# Fitting a nanobody to L-rhamnose mutarotase

The starting design was a nanobody modelled with all three binding loops (CDRs) against L-rhamnose mutarotase from Bacillales. Binding was never measured; every structure and outcome here is a computational prediction.

Target: MNATRQTMIRTAKLQPDKVDLYQKLHDGIPDINLKHMREAGIVSLRIFREGLTLFMIVETDSALEVSDRVVARELEERWHRLTGDCFAEFWTDANEIFNFSGT

Starting design: QVQLVETGGGLVQPGGSLRLSCTASGFRILMYSMNWVRQAPGKGLEWLSGILAFSDYTSYADSVKGRFTISRDNAKNTLYLQMNSLQPDDTAVYFCARAKSLRPEGRLPDLDYWGQGTQVTVSS

The two are predicted to dock like this:
């Protein structure tokens, strides 16, 4: 495993009446939020849904994190409020219970 | 192995200020919601403040809002608590803790890794 790269998996649950809104929010995610993610060293962030359950897979590389980056705090707070209002259960860590590496 | 180490506690006069630091190892603080909690002598744990993973979304308990500021330096993997206008009833052991969830306001049951704590004493 690369010493600067890390992968994390989280799960959440949506409220039943918020599924379409959650999708719509991500379909129109502002460019500034994408910039914040890139500068935080996020290499990949994928969200999958089955029923009401969400799965987030995040890969980061600390070597790509931009030092002294400027975060538009009001836009970040708005994003978290809008997406957070969709959850029945907030993102929580998934524990790795098995790992096979063929390399 | 996850480790959290608090520093910066000490003795301060009422009205004074302190900055606490919490250096993490074994994980990146950017990837987790990080929190400050305190325990006054003979009292239960009190959640004070949190900062969400991947963002600058911060939250505060009413008892410290306006006086305390949580922040982090991701390059140093260090969480901070700036404490201003300290009063004798702020005397406590202060802990940093990592959450296993991304709730905007921290909850004690979600805190899975804790530091050893640092003593803050505000003398009257």
């Amino acid at each position: 495993m690369n010493a600067t790269r890390q992968t994390m998996i989280r799960t959440a649950k949506l409220q039943p009446d918020k599924v379409d809104l959650y999708q719509k929010l991500h379909d129109g995610i502002p460019d500034i939020n994408l910039k914040h993610m890139r500068e935080a060293g996020i290499v990949s962030l994928r969200i999958f849904r089955e029923g009401l359950t969400l799965f987030m897979i995040v890969e980061t590389d600390s070597a790509l994190e931009v030092s002294d980056r400027v975060v538009a705090r009001e836009l970040e707070e708005r994003w978290h409020r809008l997406t957070g209002d969709c959850f029945a259960e907030f993102w929580t860590d998934a524990n790795e219970i098995f790992n096979f590496s063929g390399t | 192995q996850v480790q959290l180490v608090e520093t910066g506690g000490g003795l301060v006069q009422p009205g004074g200020s302190l900055r606490l630091s919490c250096t993490a190892s074994g994980f990146r603080i950017l990837m987790y919601s990080m929190n400050w909690v305190r325990q006054a002598p003979g009292k239960g744990l009190e959640w004070l403040s949190g900062i969400l993973a991947f963002s600058d979304y911060t939250s505060y308990a009413d008892s410290v809002k306006g006086r305390f500021t949580i922040s982090r330096d991701n390059a140093k993997n260090t969480l901070y608590l700036q404490m201003n206008s300290l009063q004798p009833d702020d005397t406590a052991v202060y802990f940093c803790a990592r959450a296993k969830s991304l709730r905007p306001e921290g909850r004690l049951p979600d805190l899975d890794y804790w530091g050893q704590g640092t003593q803050v004493t505000v003398s009257s």

With each chain numbered sequentially, CDR1 paired Arg28 with the target's Glu65 and laid Met31 across its strand residues Gln6, Met8 and Thr60. CDR2 gathered around the target's helical His80, while CDR3 ran along target residues Phe90 to Asp93. Each new design was made from, and compared with, the best so far, called the parent.

## CDR1 and the target's strands

With L30R/M31W/L102D, the predicted interaction was essentially undisturbed, and the parent stayed. Binder Arg30 hydrogen-bonded to the target's Ala40 backbone but approached its like-charged Arg69. Binder Trp31 hydrogen-bonded to target Thr60 and left Gln6, while Asp102 in CDR3 gave up leucine's packing against target Arg10 and Trp91. Gains and losses may have cancelled.

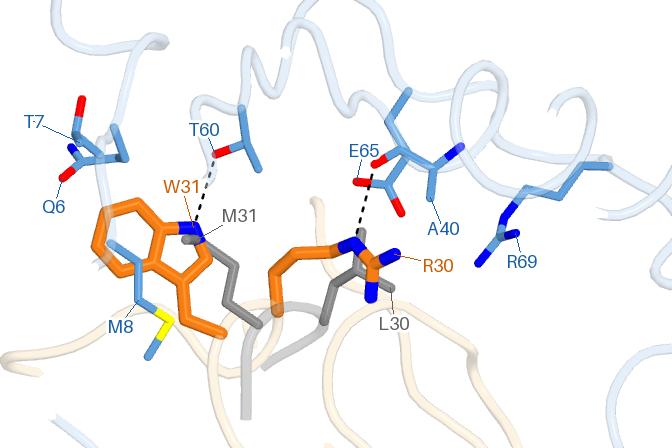
M31W and L30R near target Met8, Ala40, Thr60 and Glu65, with old side chains gray, new ones orange and target residues blue. Only one of the repeated predictions is pictured each time, with dashes for its possible hydrogen bonds; the text follows the consensus of the predictions, so the two can differ.

## CDR2 and CDR3 at the target's His80 and Trp91

Y32T/S55R: a worse binder in the prediction. In the parent, Tyr32 rested on target Met8 and Ser55 hydrogen-bonded to target His80. The variant could not be placed reliably, so crowding by the long arginine is only a guess.

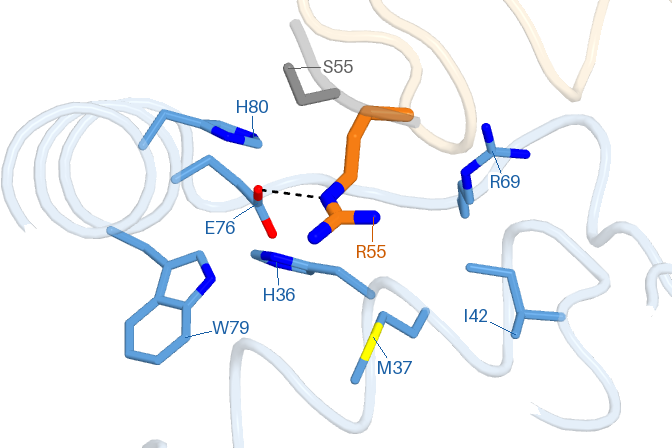
S55R with target Glu76, Trp79 and His80.

S101T/L102Q appeared beneficial to modelled binding and became the parent. In CDR3, Thr101, a methyl group larger than serine, reached target Phe90. Gln102 kept leucine's packing against target Arg10 and Trp91 and the backbone bond to the latter; its polar amide may better suit a charged neighbor. Binder Tyr32 also gained a hydrogen bond to target Asp93, which lost both its backbone bond with binder Lys100 and its proximity to like-charged binder Asp112.

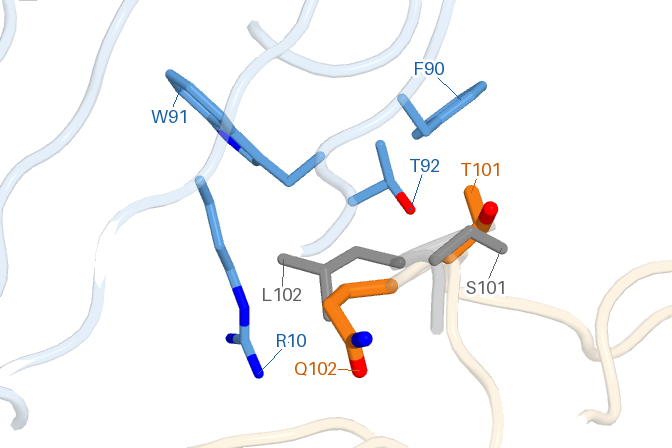
L102Q and S101T beside target Arg10, Phe90 and Trp91.

## CDR1 and CDR2 along the target's helices

Scoring of L30N/D56S against the target placed it above the parent, and both substitutions were carried forward. Where Leu30 had only grazed target Ala40, binder Asn30 hydrogen-bonded to that residue's backbone and to target Glu65. Binder Asp56 had leaned on target Val71; Ser56 hydrogen-bonded to target Glu76 and made a backbone bond with target Arg73. Neutral hydrogen-bond donors plausibly suit these acidic surroundings.

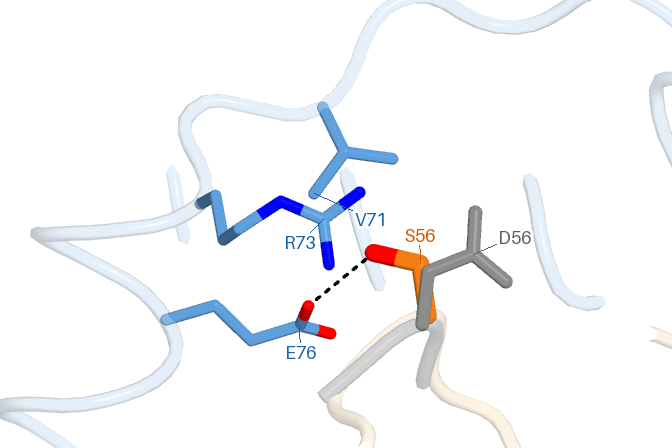
D56S among target Val71, Arg73 and Glu76.

The S33N/L52M/P109S variant showed improved predicted binding and became the parent. Binder Met52 lay against target His80 as leucine had, and binder positions 33 and 109 had no lasting target contact before or after. Binder Arg28 gained packing with target Gln6, while Asn30 lost packing with target Glu65. These small shifts do not clearly explain the gain.

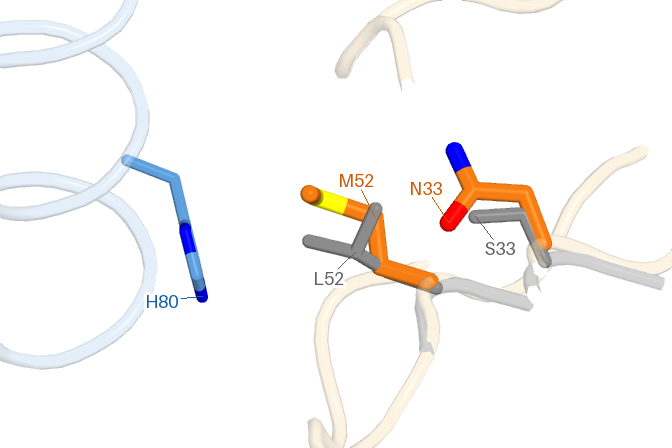
L52M and S33N with target His80.

Here R28L/M52N/K100L lowered predicted binding sharply. Binder Leu28 still touched target Gln6 but could not reproduce arginine's salt bridge to Glu65 or hydrogen bond to Thr60. Binder Asn52 scarcely reached target His80, and position 100 remained peripheral. Asn30 and Ser55 of the binder also lost hydrogen bonds, suggesting that both CDR1 and CDR2 had loosened.

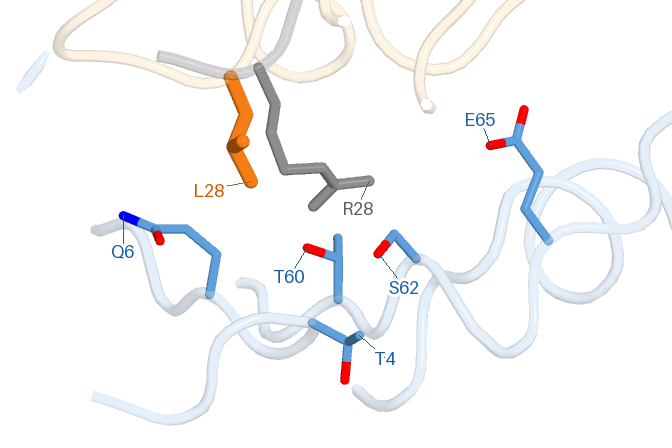
R28L near target Gln6, Thr60 and Glu65.

## The target's loops around Val71 and Phe90

Due to S56Y/Q102E, the modelled interaction was undermined. Binder Tyr56 reached target Arg69 but gave up serine's side-chain hydrogen bond to Glu76, while binder Glu102 added a salt bridge to target Arg10. Elsewhere, binder Arg28 lost its bridge to target Glu65, and the losses may have outweighed the new contacts.

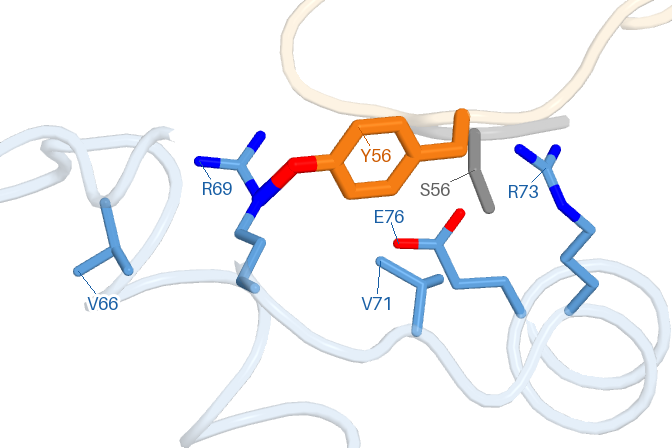
S56Y among target Arg69, Val71, Arg73 and Glu76.

S56Y/R103D: a weaker predicted binder. Tyr56 again exchanged a hydrogen bond to target Glu76 for one to Arg69, and binder Asp103 touched target Phe90 as arginine had. Binder Thr101 left that ring, and the Arg28 salt bridge broke again. The repetition casts suspicion on the bulky tyrosine, though it was never tested alone.

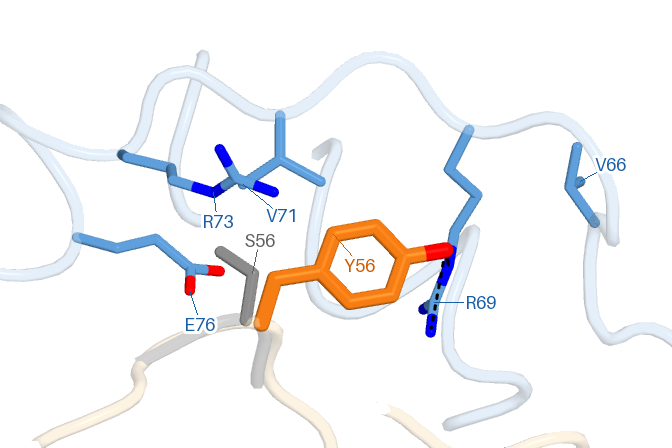
S56Y with target Val66, Arg69, Val71 and Glu76.

## Binder position 28 and the target's Glu65

R28Y/R103K/P104E appeared strongly detrimental to computed binding. It removed the arginine that paired with target Glu65 and changed two CDR3 residues resting on target Phe90. No dependable arrangement emerged, leaving the new contacts unknown.

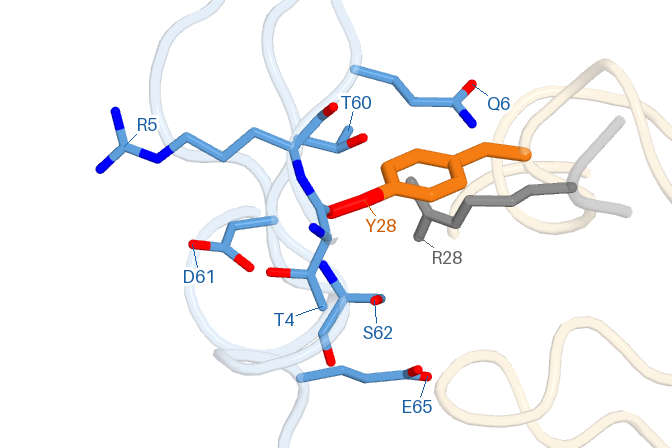
R28Y with target Gln6, Ser62 and Glu65.

Scoring of R28H/M52L/Y57K placed it far below the parent. Binder His28 lay along target residues Ala3 to Gln6, without arginine's bonds to Thr60 and Glu65. Binder Lys57 formed a salt bridge with target Glu77, but neither it nor Leu52 held target His80, which also lost its hydrogen bond from binder Ser55. The new charge pair apparently could not compensate.

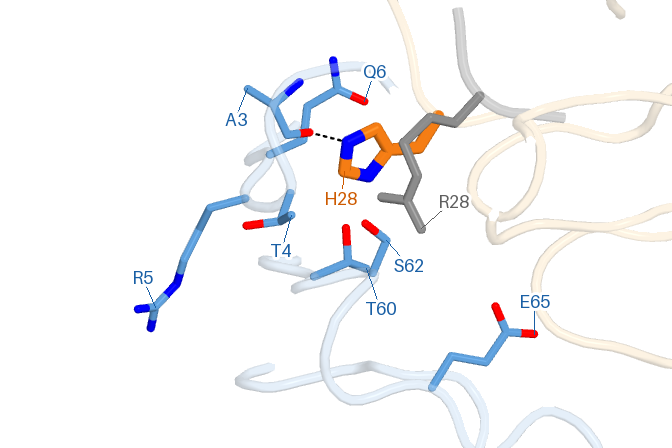
R28H with target Ala3, Thr4, Arg5, Gln6 and Glu65.

The R28T/Q102E variant showed greatly reduced binding in the model. Binder Glu102 again bridged to target Arg10 while keeping glutamine's contacts. The short Thr28, however, made only a hydrogen bond to target Gln6, and binder Asn30 also let go of target Glu65. Releasing that glutamate seems the likelier cause.

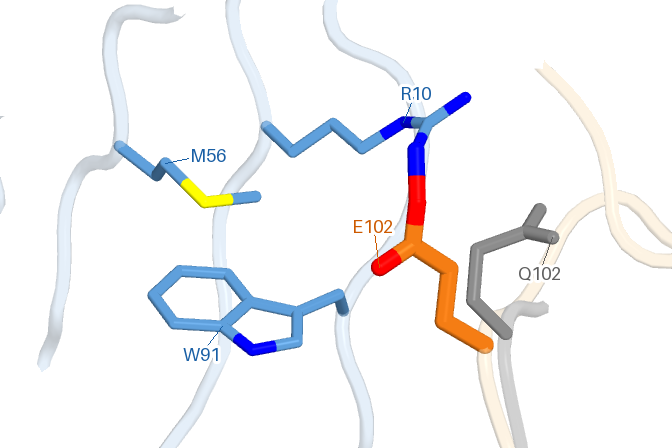
Q102E beside target Arg10 and Trp91.

## The target helix from Glu76 to His80

Here S55D/P104L lowered expected binding steeply. Binder Asp55 kept serine's hydrogen bond to target His80 but set a negative charge beside target Glu76, formerly a bonding partner, probably causing repulsion. Binder Leu104 touched target His80 instead of Phe90, and the binder's Arg28 salt bridge disappeared.

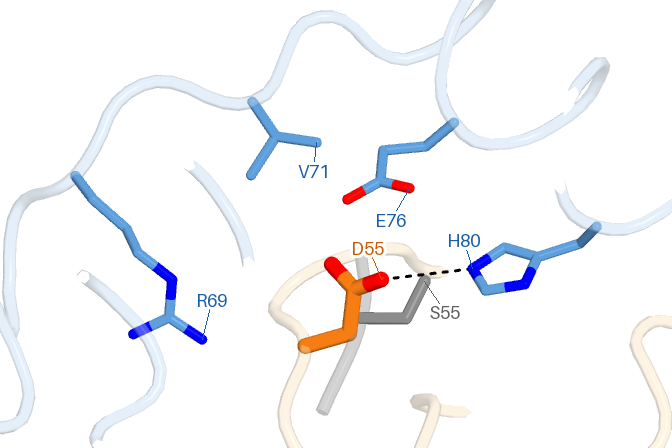
S55D beside target Glu76 and His80.

Due to S55Q/Y57T/R103L, the predicted interaction was severely undermined. The parent's Ser55 and Tyr57 had together held target Glu76, Glu77 and His80, while its Arg103 lay against target Phe90. The variant's placement was too uncertain to reveal which change mattered.

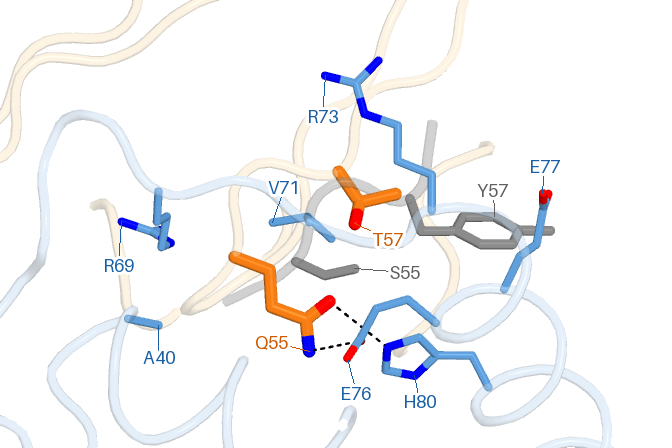
S55Q and Y57T with target Glu76, Glu77 and His80.

M31D/Y57N/K100R: a poorer binder by prediction. Binder Asp31 retained target Met8 and Arg10 but lost Gln6, and binder Asn57 retained target Glu77 but lost His80. Arg100, like lysine, only brushed the target. The shorter side chains at 31 and 57 probably covered less surface, and binder Arg28 and Asn30 both lost their bonds to target Glu65.

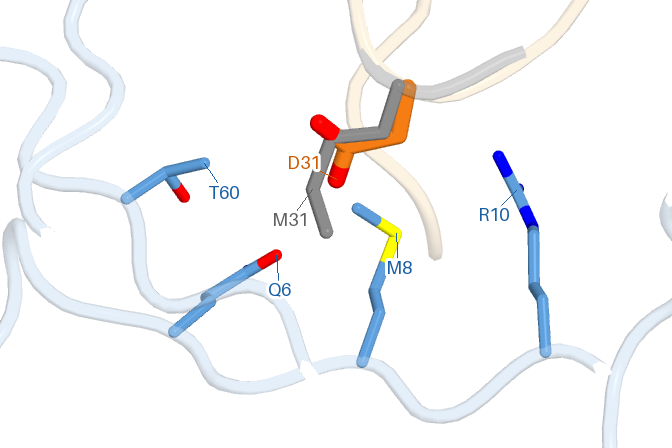
M31D near target Gln6, Met8 and Arg10.

## CDR3 along the target's Phe90 to Asp93

T101L/R103I appeared highly detrimental to predicted binding. Both parent residues had touched target Phe90, with Thr101 also meeting target Thr92. Hydrophobic replacements might seem suited to an aromatic ring, but the model found no convincing complex, so contacts cannot explain the result.

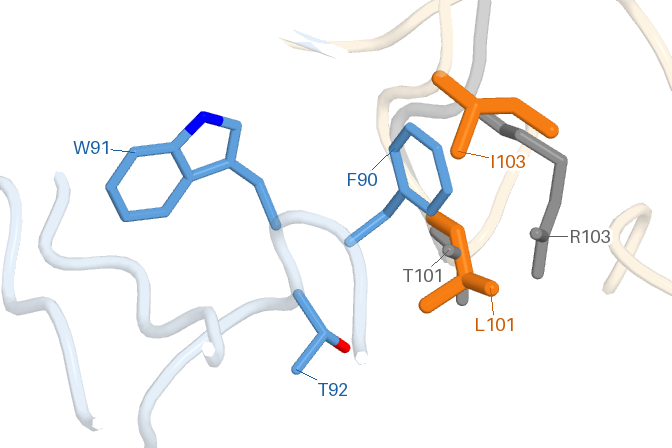
T101L and R103I with target Phe90, Trp91 and Thr92.

Scoring of K100F/Q102N put it far beneath the parent, again without a trustworthy placement. Binder Lys100 had hardly met the target, whereas Gln102 had lain against target Arg10 and Trp91. The phenylalanine's bulk or the asparagine's shorter reach may have unsettled the loop.

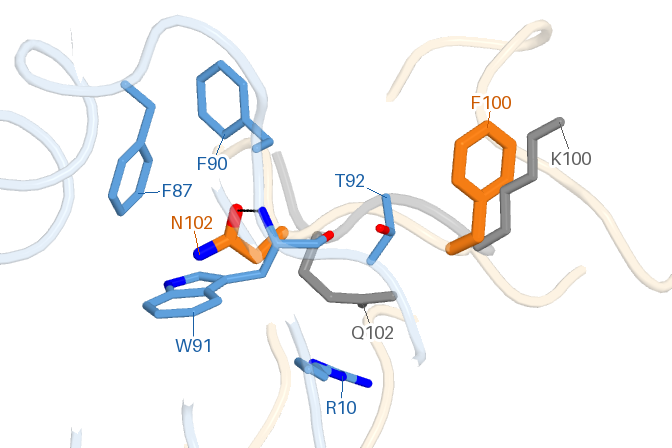
Q102N and K100F with target Arg10, Trp91 and Thr92.

The Q102Y/P104F variant showed much weaker computed binding. Binder Tyr102 kept glutamine's contacts and added hydrogen bonds to target Arg10 and Asp93, but binder Phe104 left target Phe90 for His80 and Arg81. Binder Tyr57 lost target His80, and binder Asn30 and framework Asn74 lost hydrogen bonds to target Glu65. Proline's rigid ring may have maintained a loop shape that let the rest fit.

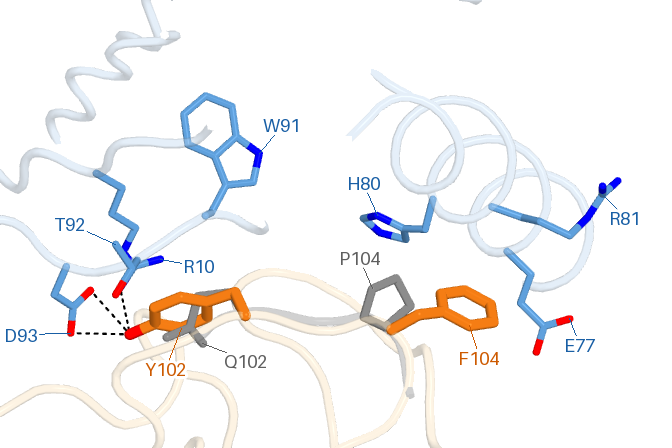
Q102Y and P104F with target Arg10, His80, Arg81 and Asp93.

## The whole interface

The best design combined S101T/L102Q, L30N/D56S and S33N/L52M/P109S. It was predicted to bind far better than the start, with moderate confidence in its interface.

Final design: QVQLVETGGGLVQPGGSLRLSCTASGFRINMYNMNWVRQAPGKGLEWLSGIMAFSSYTSYADSVKGRFTISRDNAKNTLYLQMNSLQPDDTAVYFCARAKTQRPEGRLSDLDYWGQGTQVTVSS

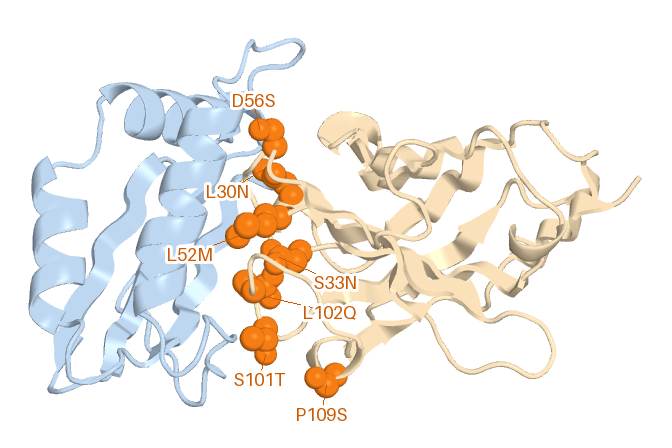
The final complex, with the target pale blue, the binder pale orange and side chains that differ from the start as orange spheres.

Because substitutions came in groups, preferences at single positions remain inferences. In CDR1, the predictions favored a long, positive Arg28 and a hydrogen-bonding Asn30 facing target Glu65, with Met31 on the target's strands. In CDR2, they favored small, neutral serines at 55 and 56 beside target Glu76, and Met52 and aromatic Tyr57 against target His80. In CDR3, they favored Thr101, Arg103 and Pro104 around target Phe90, with polar Gln102 along target Arg10 and Trp91.

The predictions argued against replacing binder Arg28, Tyr57 or Pro104, and against charge or bulk at binder positions 55 and 56. New salt bridges elsewhere did not rescue designs that lost the one between binder Arg28 and target Glu65.